Scientist: The target is a TPR repeat-containing protein from Candidatus Magnetoglobus multicellularis str. Araruama.

Target sequence: MHIFSDFSINYYDNSDLAELYRSQGKYEEAESLFQRSLGIIETKLGKDHPHVARTLNNMASGLYRGKYEAETLYKRSLGIYEKILGKDHPSVATTLNNLAGWYYRSQGKCEEAETLYKRCLGIRETRLGKNHQDVAQTLNNLADLYWSQGRYEKAKPLIERSLKIIENIFGKDHPKYITVMNKYS

Starting minibinder: MEEDEEFLEELRELIREFKELLEKFEEEYEDEDDLDDEEREQLQAIYEFMQEILEILEDLEEDIEKKRRQ

Predicted structure:
Amino acid sequence: MHIFSDFSINYYDNSDLAELYRSQGKYEEAESLFQRSLGIIETKLGKDHPHVARTLNNMASGLYRGKYEAETLYKRSLGIYEKILGKDHPSVATTLNNLAGWYYRSQGKCEEAETLYKRCLGIRETRLGKNHQDVAQTLNNLADLYWSQGRYEKAKPLIERSLKIIENIFGKDHPKYITVMNKYS
Amino acid sequence: MEEDEEFLEELRELIREFKELLEKFEEEYEDEDDLDDEEREQLQAIYEFMQEILEILEDLEEDIEKKRRQ
Repeated sequence: MHIFSDFSINYYDNSDLAELYRSQGKYEEAESLFQRSLGIIETKLGKDHPHVARTLNNMASGLYRGKYEAETLYKRSLGIYEKILGKDHPSVATTLNNLAGWYYRSQGKCEEAETLYKRCLGIRETRLGKNHQDVAQTLNNLADLYWSQGRYEKAKPLIERSLKIIENIFGKDHPKYITVMNKYS
Repeated sequence: MEEDEEFLEELRELIREFKELLEKFEEEYEDEDDLDDEEREQLQAIYEFMQEILEILEDLEEDIEKKRRQ
């Protein structure tokens, strides 16, 4: 499983993340490198290239996580992917998942996050299949959102469905299964 | 052509700087005793995000080199 998708489930507090980056003494150097990287990629491949969208999504999810600027980066990434690959492409789903989790959820904007997770779920179910592990990831993210709001009756069927998918693919002894079980026990 | 060589030099310097930052980040990540599990996971995700950008830059460098040799 890609670590970025796991982190989208678990991050809710932007002030702690910002303090961690500053305490490591790496924030300004990393920002300079990321901006230069984006510039080089745009110059050589064009501003609407999928590598630009991937870079923007990664910048928003990493260095700019929880920051006001991340929303703009995500929306630009989303716009590129939708234009080049189509509104129902799995890359669009990935960007929706990250925008919902790393930005809207972290800002307490639960209605916005729910809308994007549901769209992500629809795309992933249609394009990857209802039993795909990325569908399980989206179910977990949406369930966690409902759980954090005390909406347990909405969360339970999503958790149950996700666990069935994860069990079928990985088995009950796999960390992905155990993590979900422990979180909602 | 001259643009491509200047561009390639800038790209290579950026790749080198990125690799140096990743090494510094990796060394400090292992030694941070005050991080709880959530903070450690956040730091690891950022490290892996940086690795993805480096891969894009390295792929771009390879593509440019292949074009110049043809």

Colleague: The structures and binding effects are all computed, not measured, so they may be mistaken.

Scientist: What does L43→V + E48→N do? Neither binder residue has a steady contact with the target.

Colleague: The variant ranks about level with the starting sequence, which stays the parent. V43 reaches target L20 and N48 makes no lasting contact, while binder K24 loses target K26. The small rearrangements seem to add up to little.

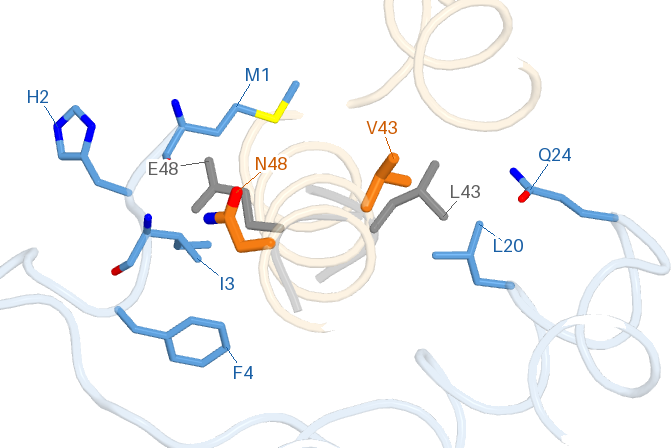
L43→V + E48→N near target L20 and Q24, with old side chains in gray, new ones in orange and target residues in blue. Here and below, any dashes link polar atoms that lie close in one sampled model; the discussion ignores those that don't recur across predictions.

Scientist: And E41→G, at another binder position with no regular partner?

Colleague: Predicted binding is essentially unchanged, so the parent sequence stays. G41 makes no contact either. Binder E32 gains a salt bridge to target R22, but with no net benefit.

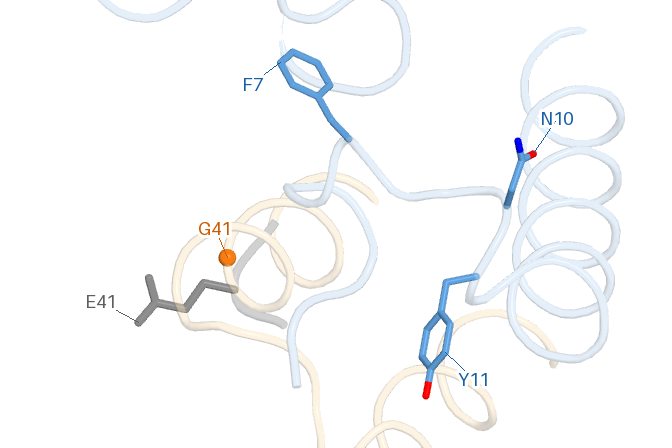
E41→G with target F7, N10 and Y11.

Scientist: Binder E39 also lacks a stable contact. What about E39→Q?

Colleague: It ties in silico and isn't kept. Glutamine removes the charge at a similar size and still finds no partner, which suggests the charge matters little here.

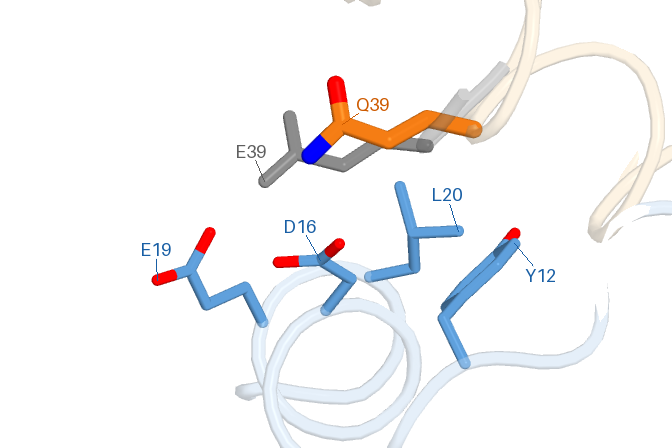
E39→Q with target Y12, D16, E19 and L20.

Scientist: Next is E52→L. That glutamate on the binder's second helix hydrogen-bonds to target N58.

Colleague: This variant ranks lower and is dropped. L52 rests against target R54, but its side chain cannot hydrogen-bond. The binder shifts, and its F49, I56 and L57 lose contacts with target G62, R54 and I41, respectively. The polar link probably helps hold the helix in position.

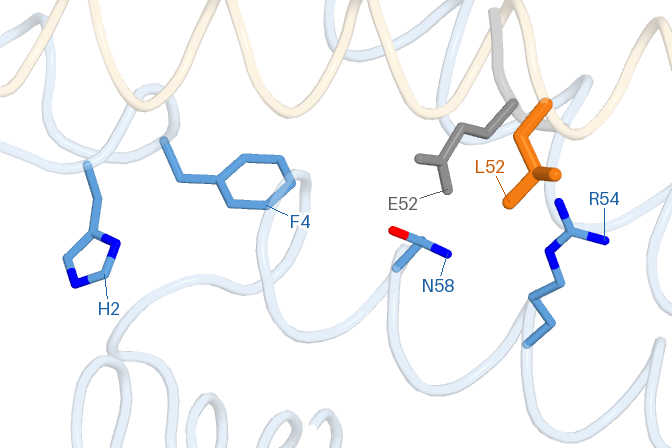
E52→L with target R54 and N58.

Scientist: How about E41→L + L57→F? Binder E41 has no steady partner, while L57 lies against target S37 and I41.

Colleague: The pair is predicted to impair binding, so we keep the parent sequence. L41 only grazes target R65. F57 keeps the leucine's partners, but neighboring I56 loses target I41, and contacts on the binder's first helix slip too. The larger ring may crowd the interface, though neither mutation is tested alone.

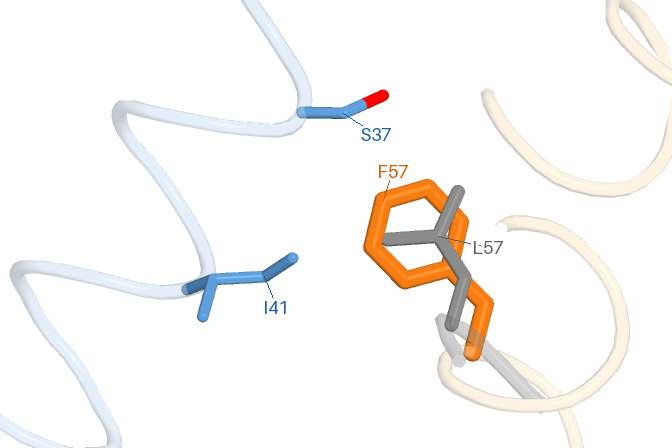
L57→F with target S37 and I41.

Scientist: Back at the binder's unengaged E39, what does E39→V give?

Colleague: No clear predicted gain or loss, and the parent sequence stands. Valine brushes target L17 and L20, perhaps too lightly to matter.

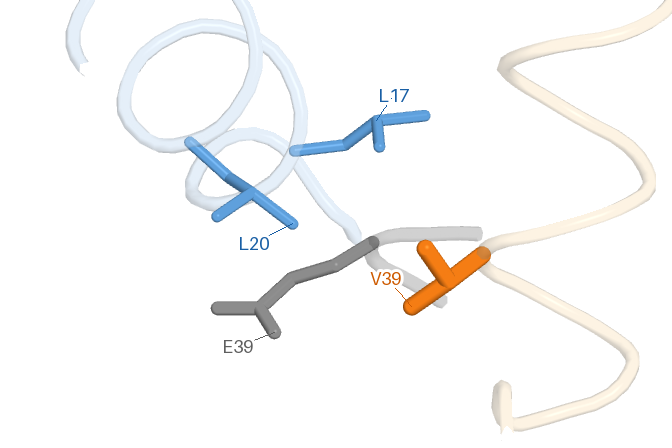
E39→V with target L17 and L20.

Scientist: Then L60→Q, where the leucine on the binder's second helix touches target K44 and L45?

Colleague: It underperforms in silico and is discarded. Q60 retains K44 but loses L45, and the binder moves, giving up contacts along both helices. A polar amide is likely a poor substitute against a leucine and the hydrocarbon stem of a lysine.

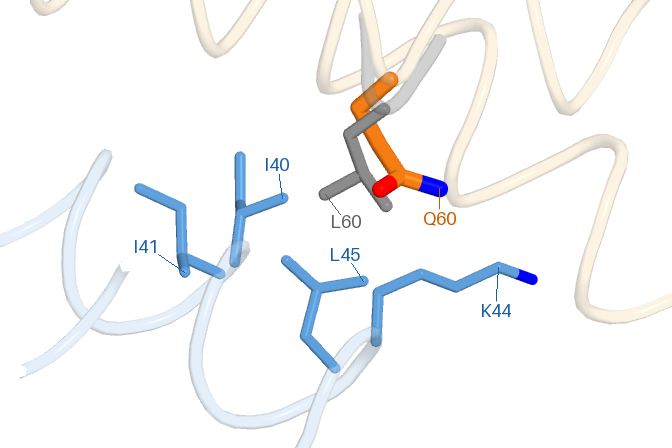
L60→Q with target I40, I41, K44 and L45.

Scientist: Consider L14→N + M50→V. L14, on the binder's first helix, sits against target L33, R36 and S37, and M50 meets target F34.

Colleague: That gives a large predicted loss, so neither is kept. V50 still reaches F34. N14 hydrogen-bonds to S37 and touches target I40, but leaves L33 and R36, and binder D4 loses its salt bridge to target K44. The new hydrogen bond apparently cannot repay the lost packing, though this variant alone can't separate the mutations.

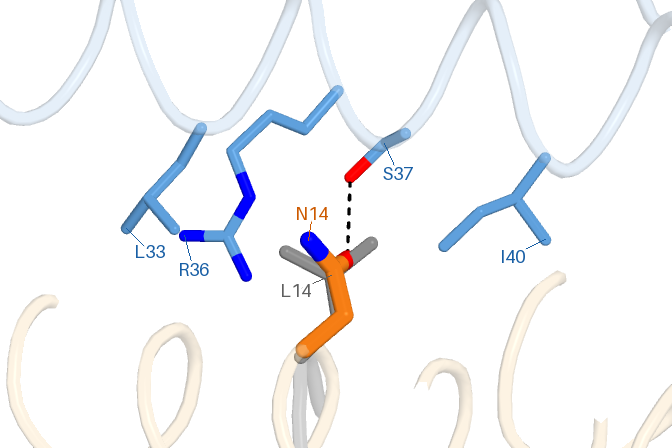
L14→N, in the double mutant, with target L33, R36, S37 and I40.

Scientist: What about L14→N alone, replacing that same leucine against target L33, R36 and S37?

Colleague: It ranks far lower than the parent sequence and is dropped. The binder's placement is too uncertain to describe contacts. This mutation is thus sufficient for a large predicted loss, probably because the site needs a sizeable nonpolar side chain.

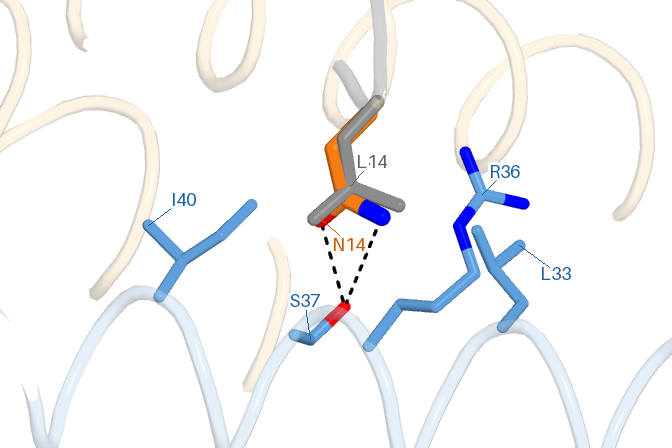
L14→N alone with target L33, R36, S37 and I40.

Scientist: Next comes E39→W + Q42→Y. Binder E39 has no lasting contact, and Q42 just skims target R65.

Colleague: The variant outperforms the parent sequence in silico and replaces it. W39 lies against target L20. Y42 leans on target R65 and hydrogen-bonds to the backbone of G62, in a target loop. The aromatic rings plausibly extend the interface over surface the old residues hardly used, but I can't divide the credit.

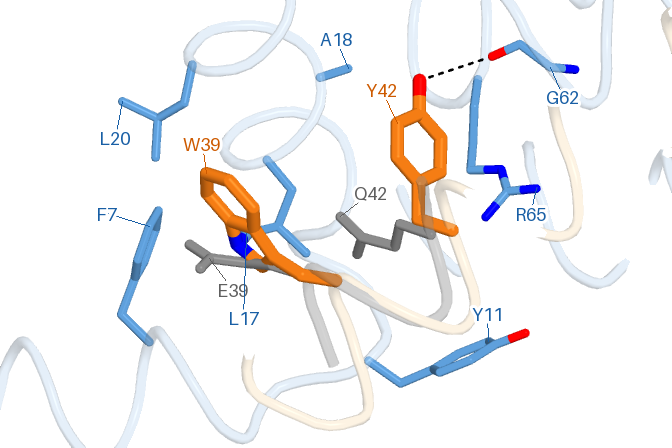
E39→W + Q42→Y with target L17, L20, G62 and R65.

Scientist: On that background, what does L14→A + I56→Y do? Binder L14 covers target L33, R36 and S37, and I56 contacts target I41, H51 and R54.

Colleague: It is predicted to impair binding severely and isn't carried forward. No reliable bound arrangement emerges. Alanine could leave a cavity, consistent with a need for nonpolar bulk at 14, and tyrosine could overfill its site. Either or both may be responsible.

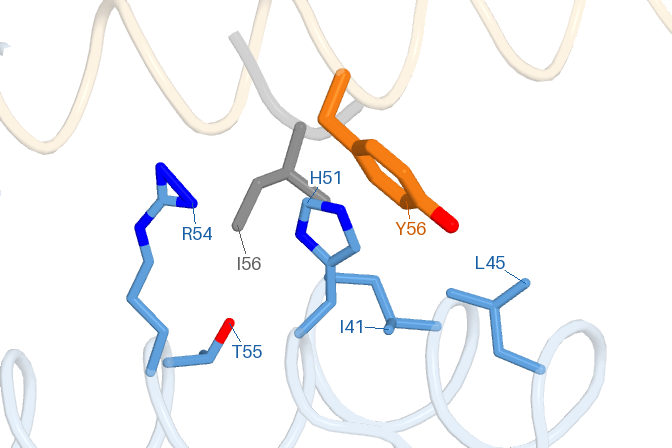
I56→Y with target I41, H51, R54 and T55.

Scientist: And F7→I + E10→Q, early in the binder's first helix? F7 touches target I40 and K44, and E10 touches I40.

Colleague: The ranking hardly moves, and the parent sequence remains. I7 keeps K44, but both positions let go of I40. Those contacts at the edge of the interface appear dispensable.

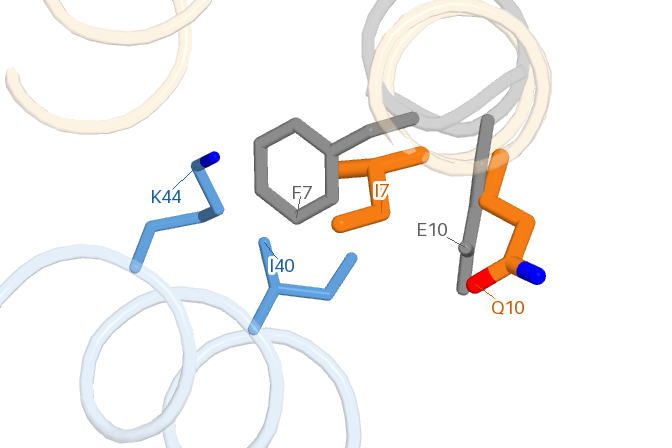
F7→I + E10→Q with target I40 and K44.

Scientist: What happens with I53→E? That isoleucine on the binder's second helix rests against target F34 and T55.

Colleague: It brings a predicted gain and becomes the parent sequence, retaining W39 and Y42. E53 keeps both partners and hydrogen-bonds to target S37 and T55, while binder F18 also reaches S37. Placing a charge within an interface is often costly, because it must shed water. Here the target's hydroxyl groups likely compensate, offering bonds that isoleucine's side chain cannot make.

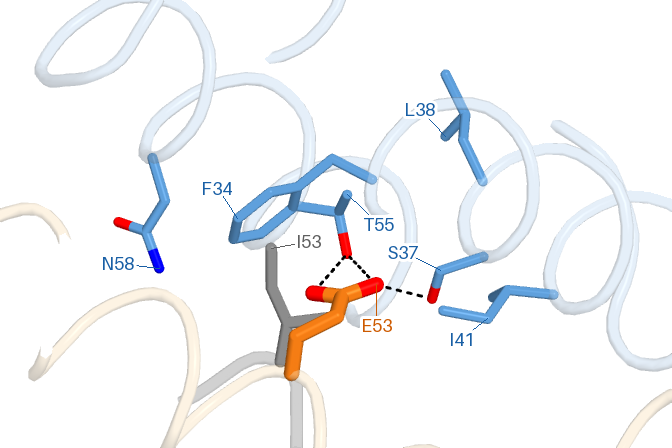
I53→E with target F34, S37, T55 and N58.

Scientist: How does E13→D + E28→I fare? Binder E13 is in faint contact with target R36, and E28 forms a salt bridge with target K26.

Colleague: It comes out about even in silico, so neither is adopted. D13 has no steady contact, and I28 lies along K26. Either the salt bridge contributes little or the new contacts make up for it.

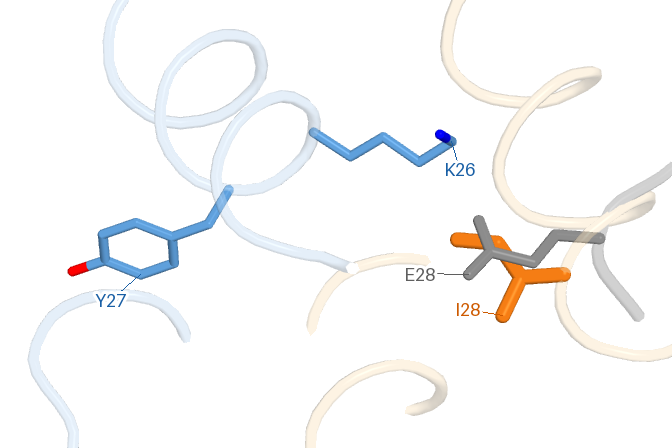
E28→I with target K26 and Y27.

Scientist: What of L14→E + F18→V? Binder L14 contacts target L33, R36 and S37, and F18, a helical turn away, contacts target L33, F34 and S37.

Colleague: The variant ranks much lower, leaving the parent sequence in place. E14 forms a salt bridge with R36 and touches target I40, but loses L33 and S37. V18 keeps only L33. The ion pair seems a poor trade for covering this largely hydrophobic patch. That fits the other variants at 14, although F18→V may share the cost.

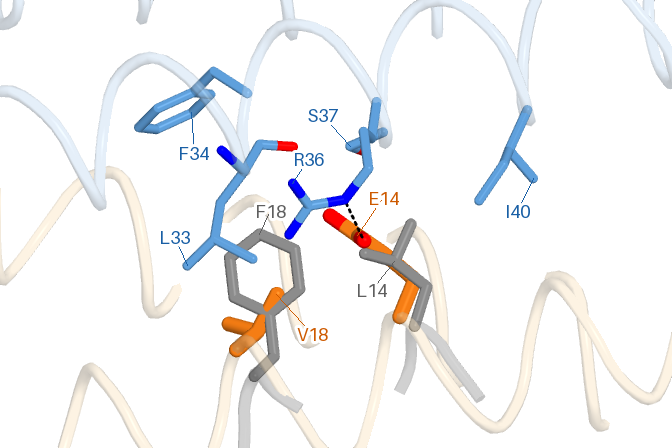
L14→E + F18→V with target L33, F34, R36, S37 and I40.

Scientist: And Y29→L + W39→R? Binder Y29 has no consistent target contact, while W39 sits against target L20 and S23.

Colleague: Together they are predicted to improve binding, and both are kept. L29 still makes no steady contact. R39 lies against target L17, and binder Y42 gains target A18. However, binder I56 loses target R54, and binder E17 comes near the like-charged target E29. Arginine's long stem may suit L17, but the contacts don't clearly explain the gain, and neither mutation is isolated.

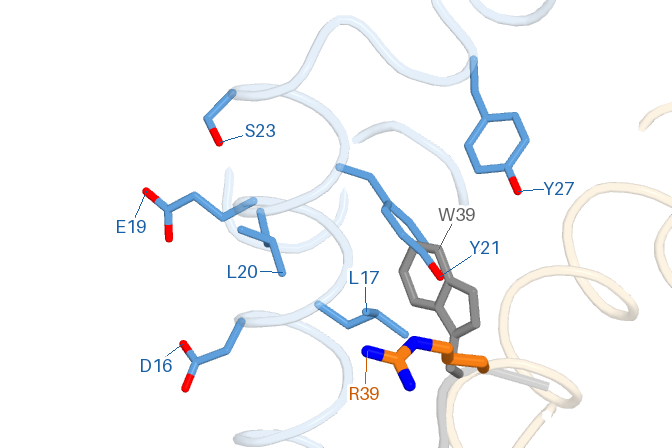
W39→R with target L17, L20 and S23.

Scientist: Which design is best overall?

Colleague: That one, which carries Y29→L + E39→R + Q42→Y + I53→E relative to the start. It ranks far higher than the starting design, with a confidently predicted interface.

Final sequence: MEEDEEFLEELRELIREFKELLEKFEEELEDEDDLDDERREYLQAIYEFMQEELEILEDLEEDIEKKRRQ

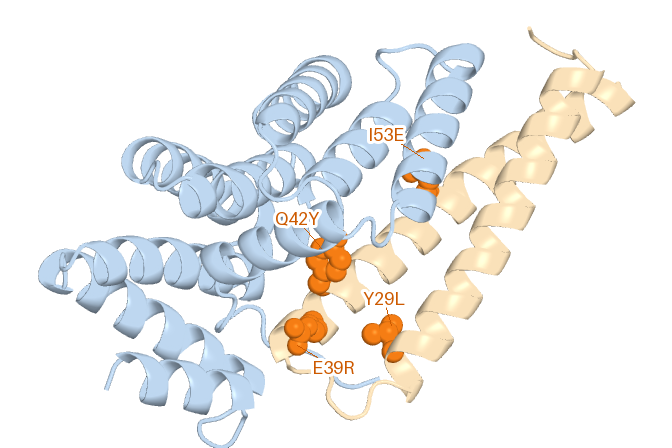
The whole final complex, with the target in pale blue, the binder in pale orange and side chains that differ from the start as orange spheres.

Scientist: So what does this target want from a binder?

Colleague: The predictions favor nonpolar side chains along the target helix running from L33 to L45. Binder L14 has the strongest support, since every variant replacing it ranks far lower, and L60 is preferred to glutamine against target K44 and L45. Binder F18, I56 and L57 also line that helix and look worth keeping, though they only change alongside other mutations.

Polar side chains are favored where the target offers matching partners. Binder E53 hydrogen-bonds to target S37 and T55, and E52 to target N58, also forming a salt bridge with R54 in the final model. At the start of the binder's second helix, the best design has a tyrosine at 42 among target A18, Y21, Y27 and R65, and an arginine at 39 against target L17, although their separate contributions are unknown. Binder positions 7, 10, 13 and 28 appear more forgiving.

The predictions argue against making binder 14 or 60 polar, or removing the hydrogen-bonding group at 52. More tentatively, they disfavor smaller side chains at 14 and 18 and aromatic rings at 56 and 57. A new hydrogen bond or salt bridge looks most useful when the packing around it survives.